User: The target is small ribosomal subunit protein bS6 from Caldilineaceae.

Target sequence: MEGAEAREYELVYILQPELNDDSINSFDTRLCDAIAAQGGADIVTEAWGKRNLAYPIKRYFEGYYILHRFQMPSNGTEEVERVLRFSEDVVRYLLMRSED

Starting minibinder: SDEVIKEIKKLIKKLYEYMLKKGRKKSYYYLTFMSEDFDDAWLKIYEDGSYSFILKRDGKKYIVKDLDELFKKYGIDEKELLEDLKNLLR

Structure prediction before any mutation:
């Protein structure tokens, strides 16, 4: 819907642990730019650092967790998820409306 | 079993205490317990110490706030969840 009202979202995603800081920052910048391009605003970021995974994924025993909270029209979620799905470095992600 | 459920609650409380120690108002953990019914699962811990499980299947999300419902309705294995929590805390 054109001009869809903004809703508050939470996005948690996990990057593979072998990335250096520049690669982590570069991807996160691209992701935040995609959020902004979809009308996203007021992005609050919490970098949680490297955490253990409950079991290994592609032989990784840990990953970098990043949380974003932001406001965005609901019609932008498809593009944000596309960016996450097509990155080889994203292990897993969860995009939720904050009220969920 | 009652003993496994008690240990699960104890470990989630430890994750909650860690969340508070880090000054965070919420936390998410990716869970990997084996289930043919779901693609992945997450544990969310809220500021007040309550928690929910987010189960994903075929693009749909199921939010489960009760452990008995998680095990009985959604078929999640208690011992696998316990092992996931232990691994998160190691």
């Amino acid at each position: 819907m054109e001009g869809a009202e903004a809703r508050e979202y939470e996005l948690v995603y996990i990057l593979q642990p072998e990335l250096n800081d520049d690669s982590i920052n570069s991807f996160d910048t691209r992701l935040c730019d995609a959020i902004a391009a979809q009308g996203g605003a007021d992005i609050v970021t919490e970098a949680w650092g490297k955490r253990n995974l409950a079991y290994p994924i592609k032989r990784y025993f840990e990953g970098y967790y990043i949380l974003h909270r932001f406001q965005m029209p609901s019609n932008g979620t498809e593009e944000v998820e596309r960016v996450l799905r097509f990155s080889e470095d994203v292990v897993r992600y969860l995009l939720m409306r904050s009220e969920d | 079993s009652d003993e496994v459920i008690k240990e699960i609650k104890k470990l989630i409380k430890k994750l909650y205490e860690y969340m508070l120690k880090k000054g965070r108002k919420k936390s998410y953990y990716y869970l990997t317990f084996m289930s043919e019914d779901f693609d992945d699962a997450w544990l969310k811990i809220y500021e007040d110490g309550s928690y929910s499980f987010i189960l994903k299947r075929d693009g749909k999300k199921y939010i489960v706030k009760d452990l008995d419902e998680l095990f009985k309705k959604y078929g999640i294995d208690e011992k696998e969840l316990l092992e996931d929590l232990k691994n998160l805390l190691r």

Model: All structures and outcomes here are computed predictions, not measurements, and real binding may differ.

User: What is the binder substitution W42→F likely to do to binding?

Model: Likely diminish it greatly. W42, on strand 2, lies against target V12, I14, R92, Y93 and L94. The smaller ring may cover this largely hydrophobic patch less well, but the variant has no reliable pose to confirm that.

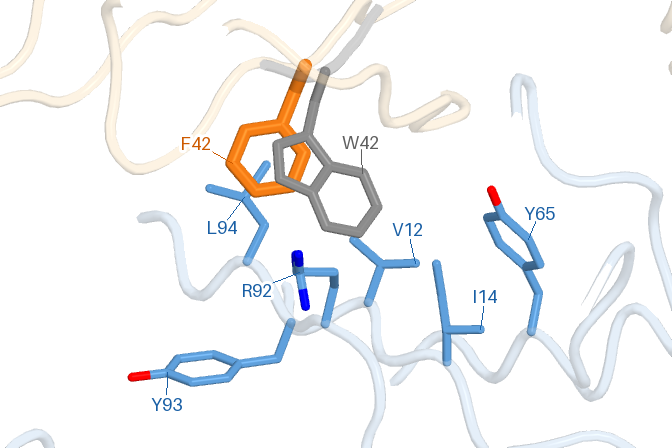
W42→F overlaid on the earlier pose near target V12, I14 and Y93, with the old side chain gray, the new orange and target residues blue. In every panel, a dashed line is a polar contact in that particular model; the text counts only contacts that most of the models share.

User: Is T32→N + W42→F bad news for binding?

Model: No, the prediction is about neutral. F42 keeps target V12, Y93 and L94, while N32 on strand 1 still touches target Y55, now joined by binder M34. That may offset the smaller ring. The starting design remains the reference.

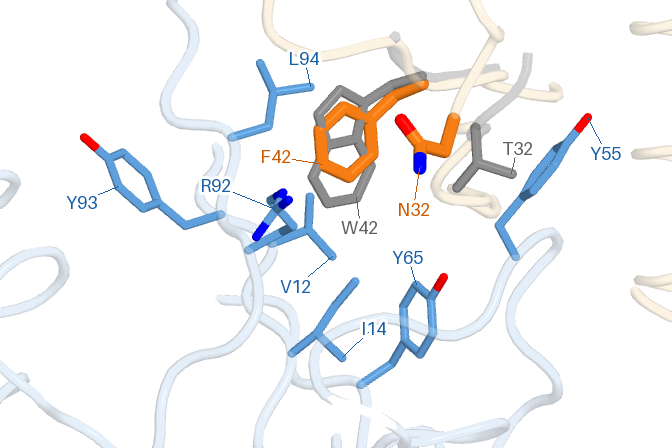
T32→N + W42→F near target V12, Y55, Y93 and L94.

User: True or false: L88→M strengthens binding.

Model: False; predicted binding gets much weaker. L88 on helix 3 rests against target A54. Flexible methionine may fit there less well, though the model cannot place this variant with confidence.

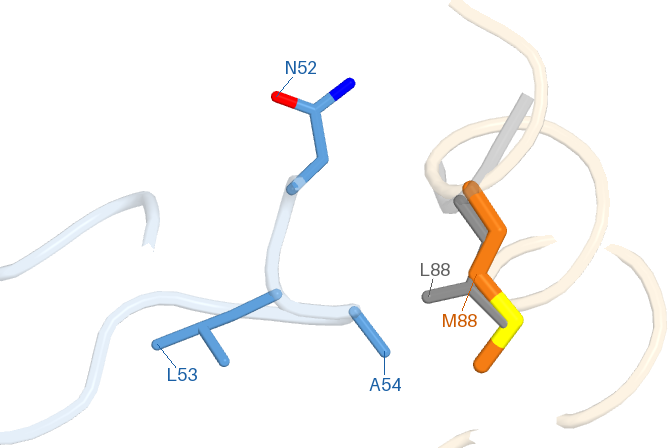
L88→M overlaid on the earlier pose near target N52, L53 and A54.

User: Tighter or looser after W42→F + N87→L?

Model: Much looser in the model, with no dependable pose. N87 on helix 3 hydrogen-bonds to the backbone of target A54, which leucine's side chain cannot do. W42→F is already costly alone, so leucine's share is unclear.

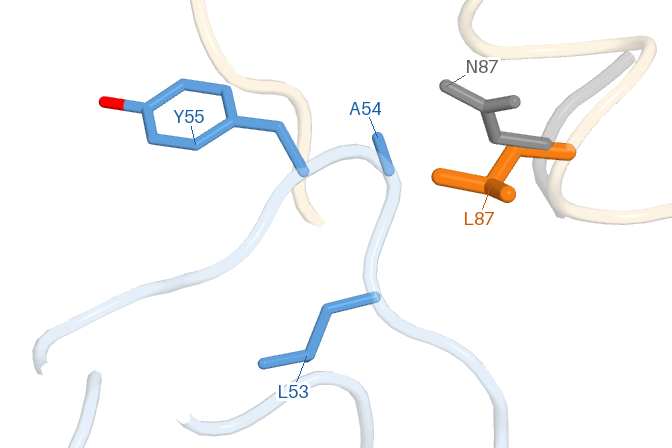
N87→L overlaid on the earlier pose near target L53, A54 and Y55.

User: Does T32→V reduce the binder's hold?

Model: No, the predicted hold becomes much firmer, and this is the new reference. Threonine leans on target Y55, whereas valine only grazes it and A54. Binder S27 and Y29 gain hydrogen bonds to target E10 as binder K26 loses its salt bridge there. Valine's preference for strands may help settle strand 1.

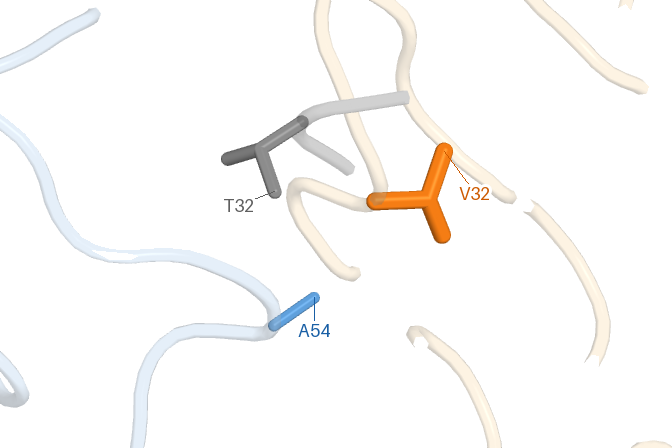
T32→V near target A54, with the old binder overlaid on the new pose.

User: What is Y29→G + K44→R likely to do?

Model: Likely diminish binding. Glycine on strand 1 gives up Y29's hydrogen bond to target E10 and most of its packing against V12, W48, L67 and L94. On strand 2, R44 keeps the salt bridge to target E10 and adds bonds to the S98 and D100 backbone, apparently without compensating.

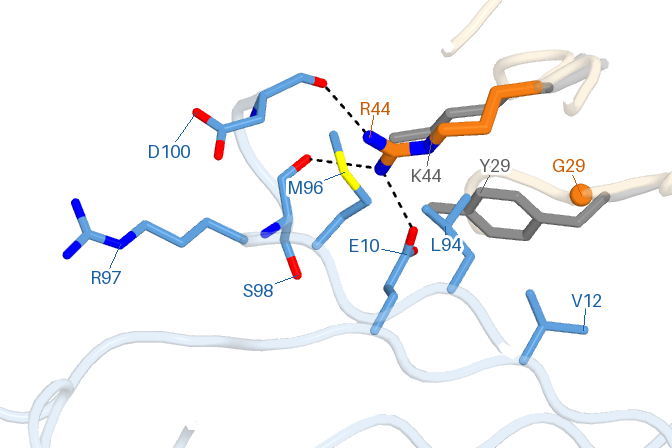
Y29→G + K44→R near target E10, V12, L94, S98 and D100.

User: Is L20→A + M34→E bad news?

Model: No, good news: predicted binding rises, and both join the reference. A20 on helix 1 now brushes target R51, and E34 on strand 1 keeps methionine's contact with target Y55. The pose shifts, letting binder Y18 meet target R51 and hydrogen-bond to N52. That may explain the gain, though neither substitution is tested alone.

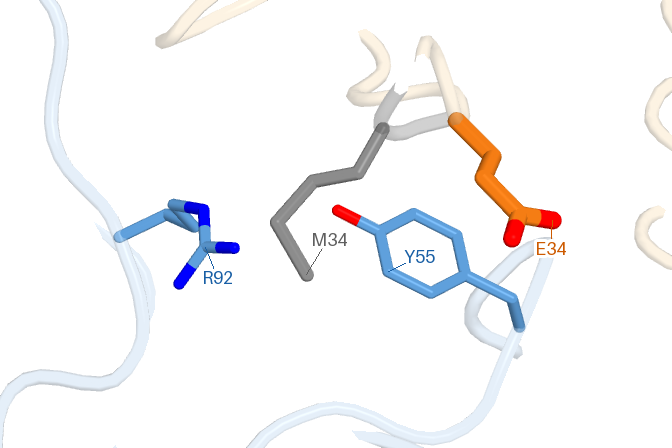
M34→E near target Y55 and R92.

User: True or false: K44→I strengthens binding.

Model: False; computed binding gets far weaker. Isoleucine loses the salt bridge to target E10, the pose shifts, and binder Y18 leaves target R51 and N52. A positive charge seems valuable opposite this acid.

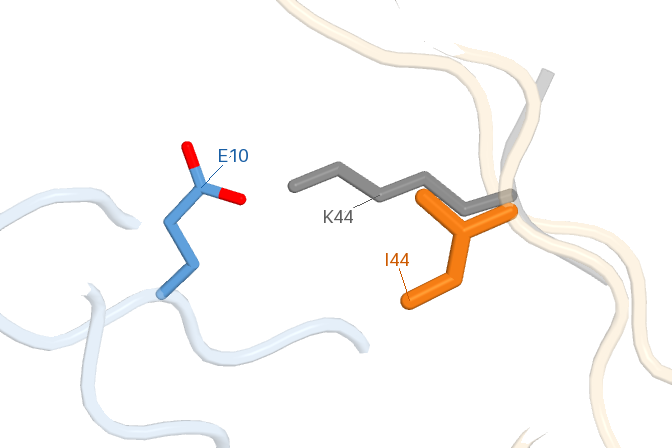
K44→I near target E10.

User: Tighter or looser after K26→S + W42→F?

Model: Neither, really, in the prediction, so the reference stays. Binder loop position 26 trades packing against target E46 for a hydrogen bond, while F42 retains only target Y93 and L94. New contacts from binder L31 and V32 to target Y65 and I57 may balance this and the loss of binder Y18's contacts.

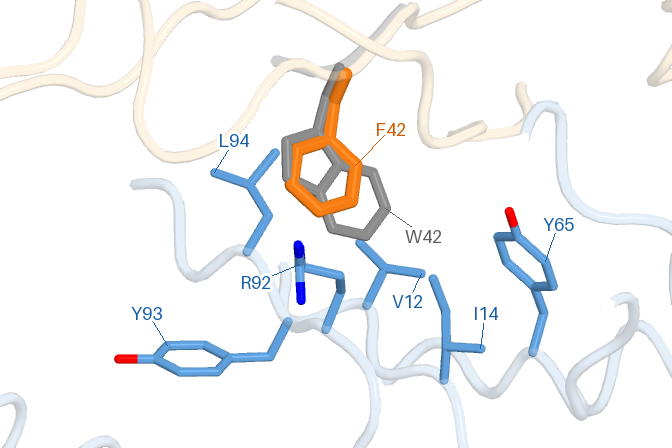
W42→F near target V12, I14, Y93 and L94.

User: Does R90→K reduce the hold?

Model: Yes, the modelled hold is reduced. The binder's last residue goes from skimming target N52 to making a backbone hydrogen bond with it, while binder Y18 disengages. Since the previous step tolerates that loss, the contacts don't fully explain the result.

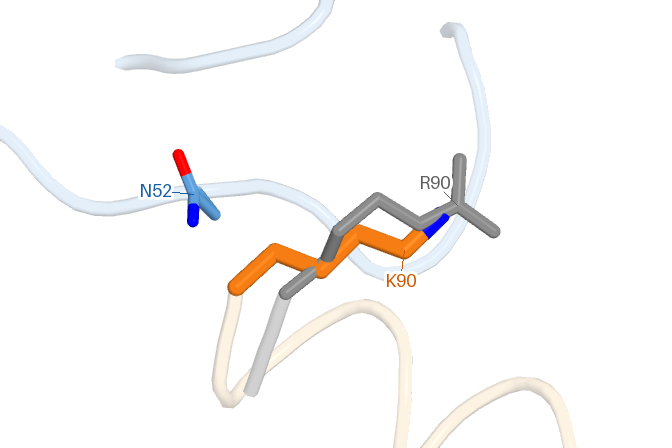
R90→K near target N52.

User: What is D2→E + Y18→R likely to do?

Model: Likely diminish binding sharply, leaving no credible pose. Both sit on helix 1, where D2 has no lasting target contact and Y18 engages target R51 and N52. Arginine could be repelled by R51, although this step doesn't separate the two substitutions.

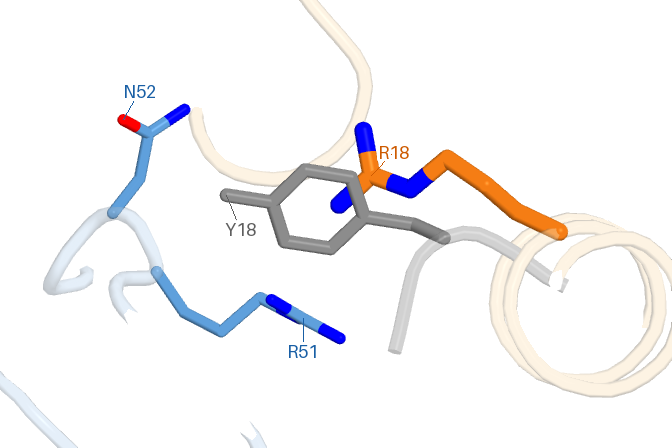
Y18→R overlaid on the earlier pose near target R51 and N52.

User: Is K26→L + D40→H bad news?

Model: Yes, predicted binding suffers badly. L26 keeps target E46 and adds W48, but H40 on strand 2 loses aspartate's salt bridge to target R92. Binder Y18 also lets go. The missing charge pair is a plausible cause.

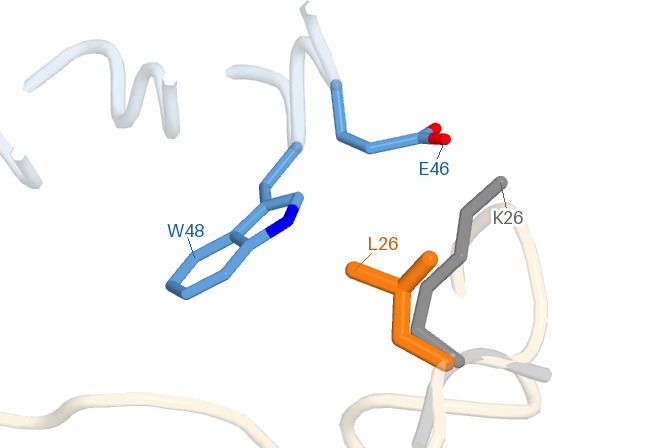
K26→L near target E46 and W48.

User: True or false: Y28→L + W42→Y strengthens binding.

Model: False; binding is expected to weaken greatly, and the pose is uncertain. Y28 on strand 1 touches target L67 and hydrogen-bonds to E10. Leucine lacks its ring and hydroxyl, while Y42 is smaller than tryptophan. Either could matter.

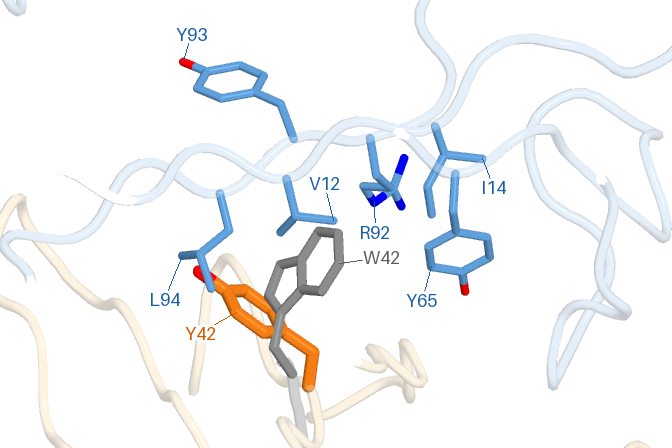
W42→Y overlaid on the earlier pose near target V12, I14, Y93 and L94.

User: Tighter or looser after Y29→M + D84→E?

Model: Far looser, the model predicts. In the reference, Y29 lies against target W48, and D84 on helix 3 against target A54. Losing an aromatic pairing or lengthening the acid might hurt, but there is no trustworthy pose to tell.

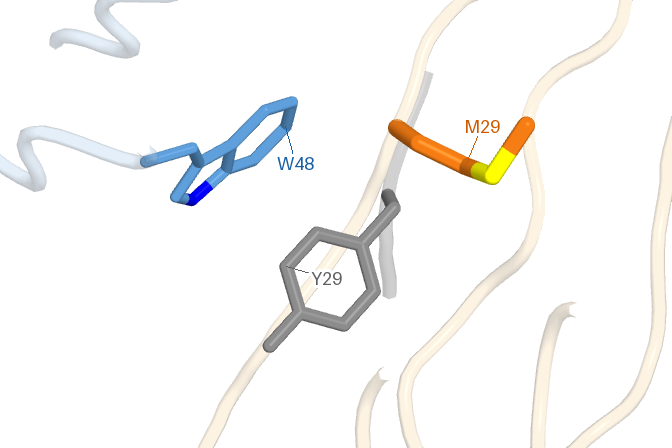
Y29→M overlaid on the earlier pose near target W48.

User: Does K61→R reduce the hold?

Model: No, the predicted hold is essentially unaffected. On strand 4, R61 keeps target M96 and adds a bond to the L95 backbone and a salt bridge to D100. Binder I63 loses target M96, perhaps cancelling the benefit. The reference keeps lysine.

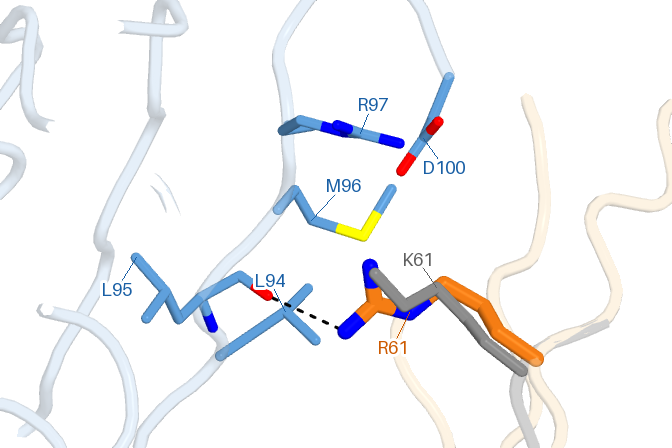
K61→R near target L95, M96 and D100.

User: What is L31→V likely to do?

Model: Likely nothing much, and it isn't carried forward. Either side chain on strand 1 only grazes target Y65, so there seems little to gain or lose.

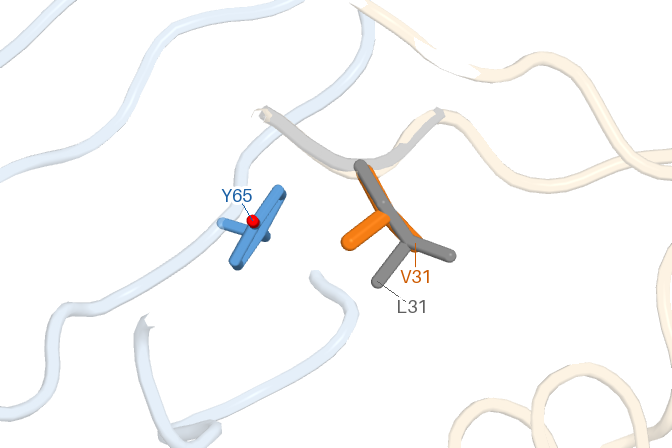
L31→V near target Y65.

User: Is F33→V + D84→N bad news?

Model: No, computed binding rises, and both are kept. Position 33 on strand 1 stays at the fringe of target A54 and Y55, while the now uncharged position 84 reaches Y55 as well as A54. Binder V32 gains a backbone hydrogen bond to target Y65, and binder S35 bonds to target Y55 and R92, though binder E34 leaves Y55. Strand 1 may sit better, with neither substitution singled out.

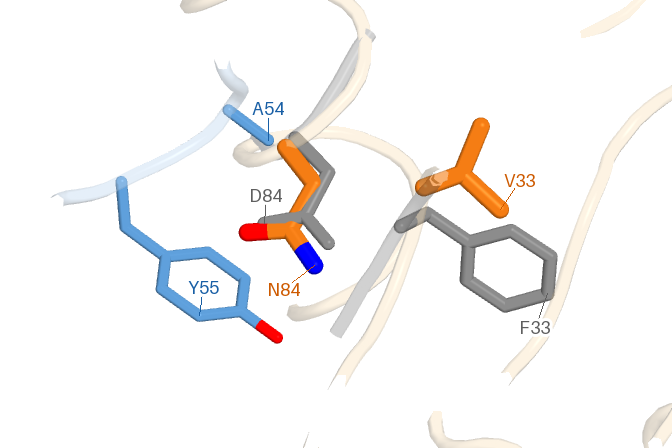
F33→V + D84→N near target A54 and Y55.

User: Which design is best overall?

Model: The one carrying L20→A + T32→V + F33→V + M34→E + D84→N, predicted to bind far better than the start, with a confidently modelled interface.

Final sequence: SDEVIKEIKKLIKKLYEYMAKKGRKKSYYYLVVESEDFDDAWLKIYEDGSYSFILKRDGKKYIVKDLDELFKKYGIDEKELLENLKNLLR

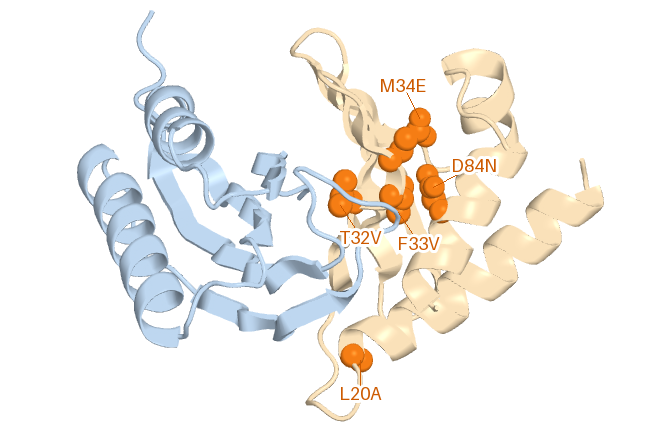
The final complex, target pale blue and binder pale orange, with side chains that differ from the start as orange spheres.

User: What does this target want from a binder?

Model: The predictions favor aromatic cover for its hydrophobic sheet. In the final design, binder W42 and Y30 span target V12, I14, W48, L67 and L94, with binder Y28 and Y29 alongside and I54 and I63 against target M96. Around that core they favor complementary charges: binder K44 opposite target E10, and binder D40 opposite target R92.

Along target R51 to Y55, the favored design mixes packing with hydrogen bonds, through binder Y18, S35, N84, N87 and L88. Valine at binder position 32 is the clearest single gain.

The predictions argue against isoleucine at binder position 44, methionine at 88 and lysine at 90. Phenylalanine at 42 is costly alone and at best neutral in combination. Replacing binder Y18, Y28, Y29, D40 or N87 also looks risky, though that evidence comes only from paired substitutions.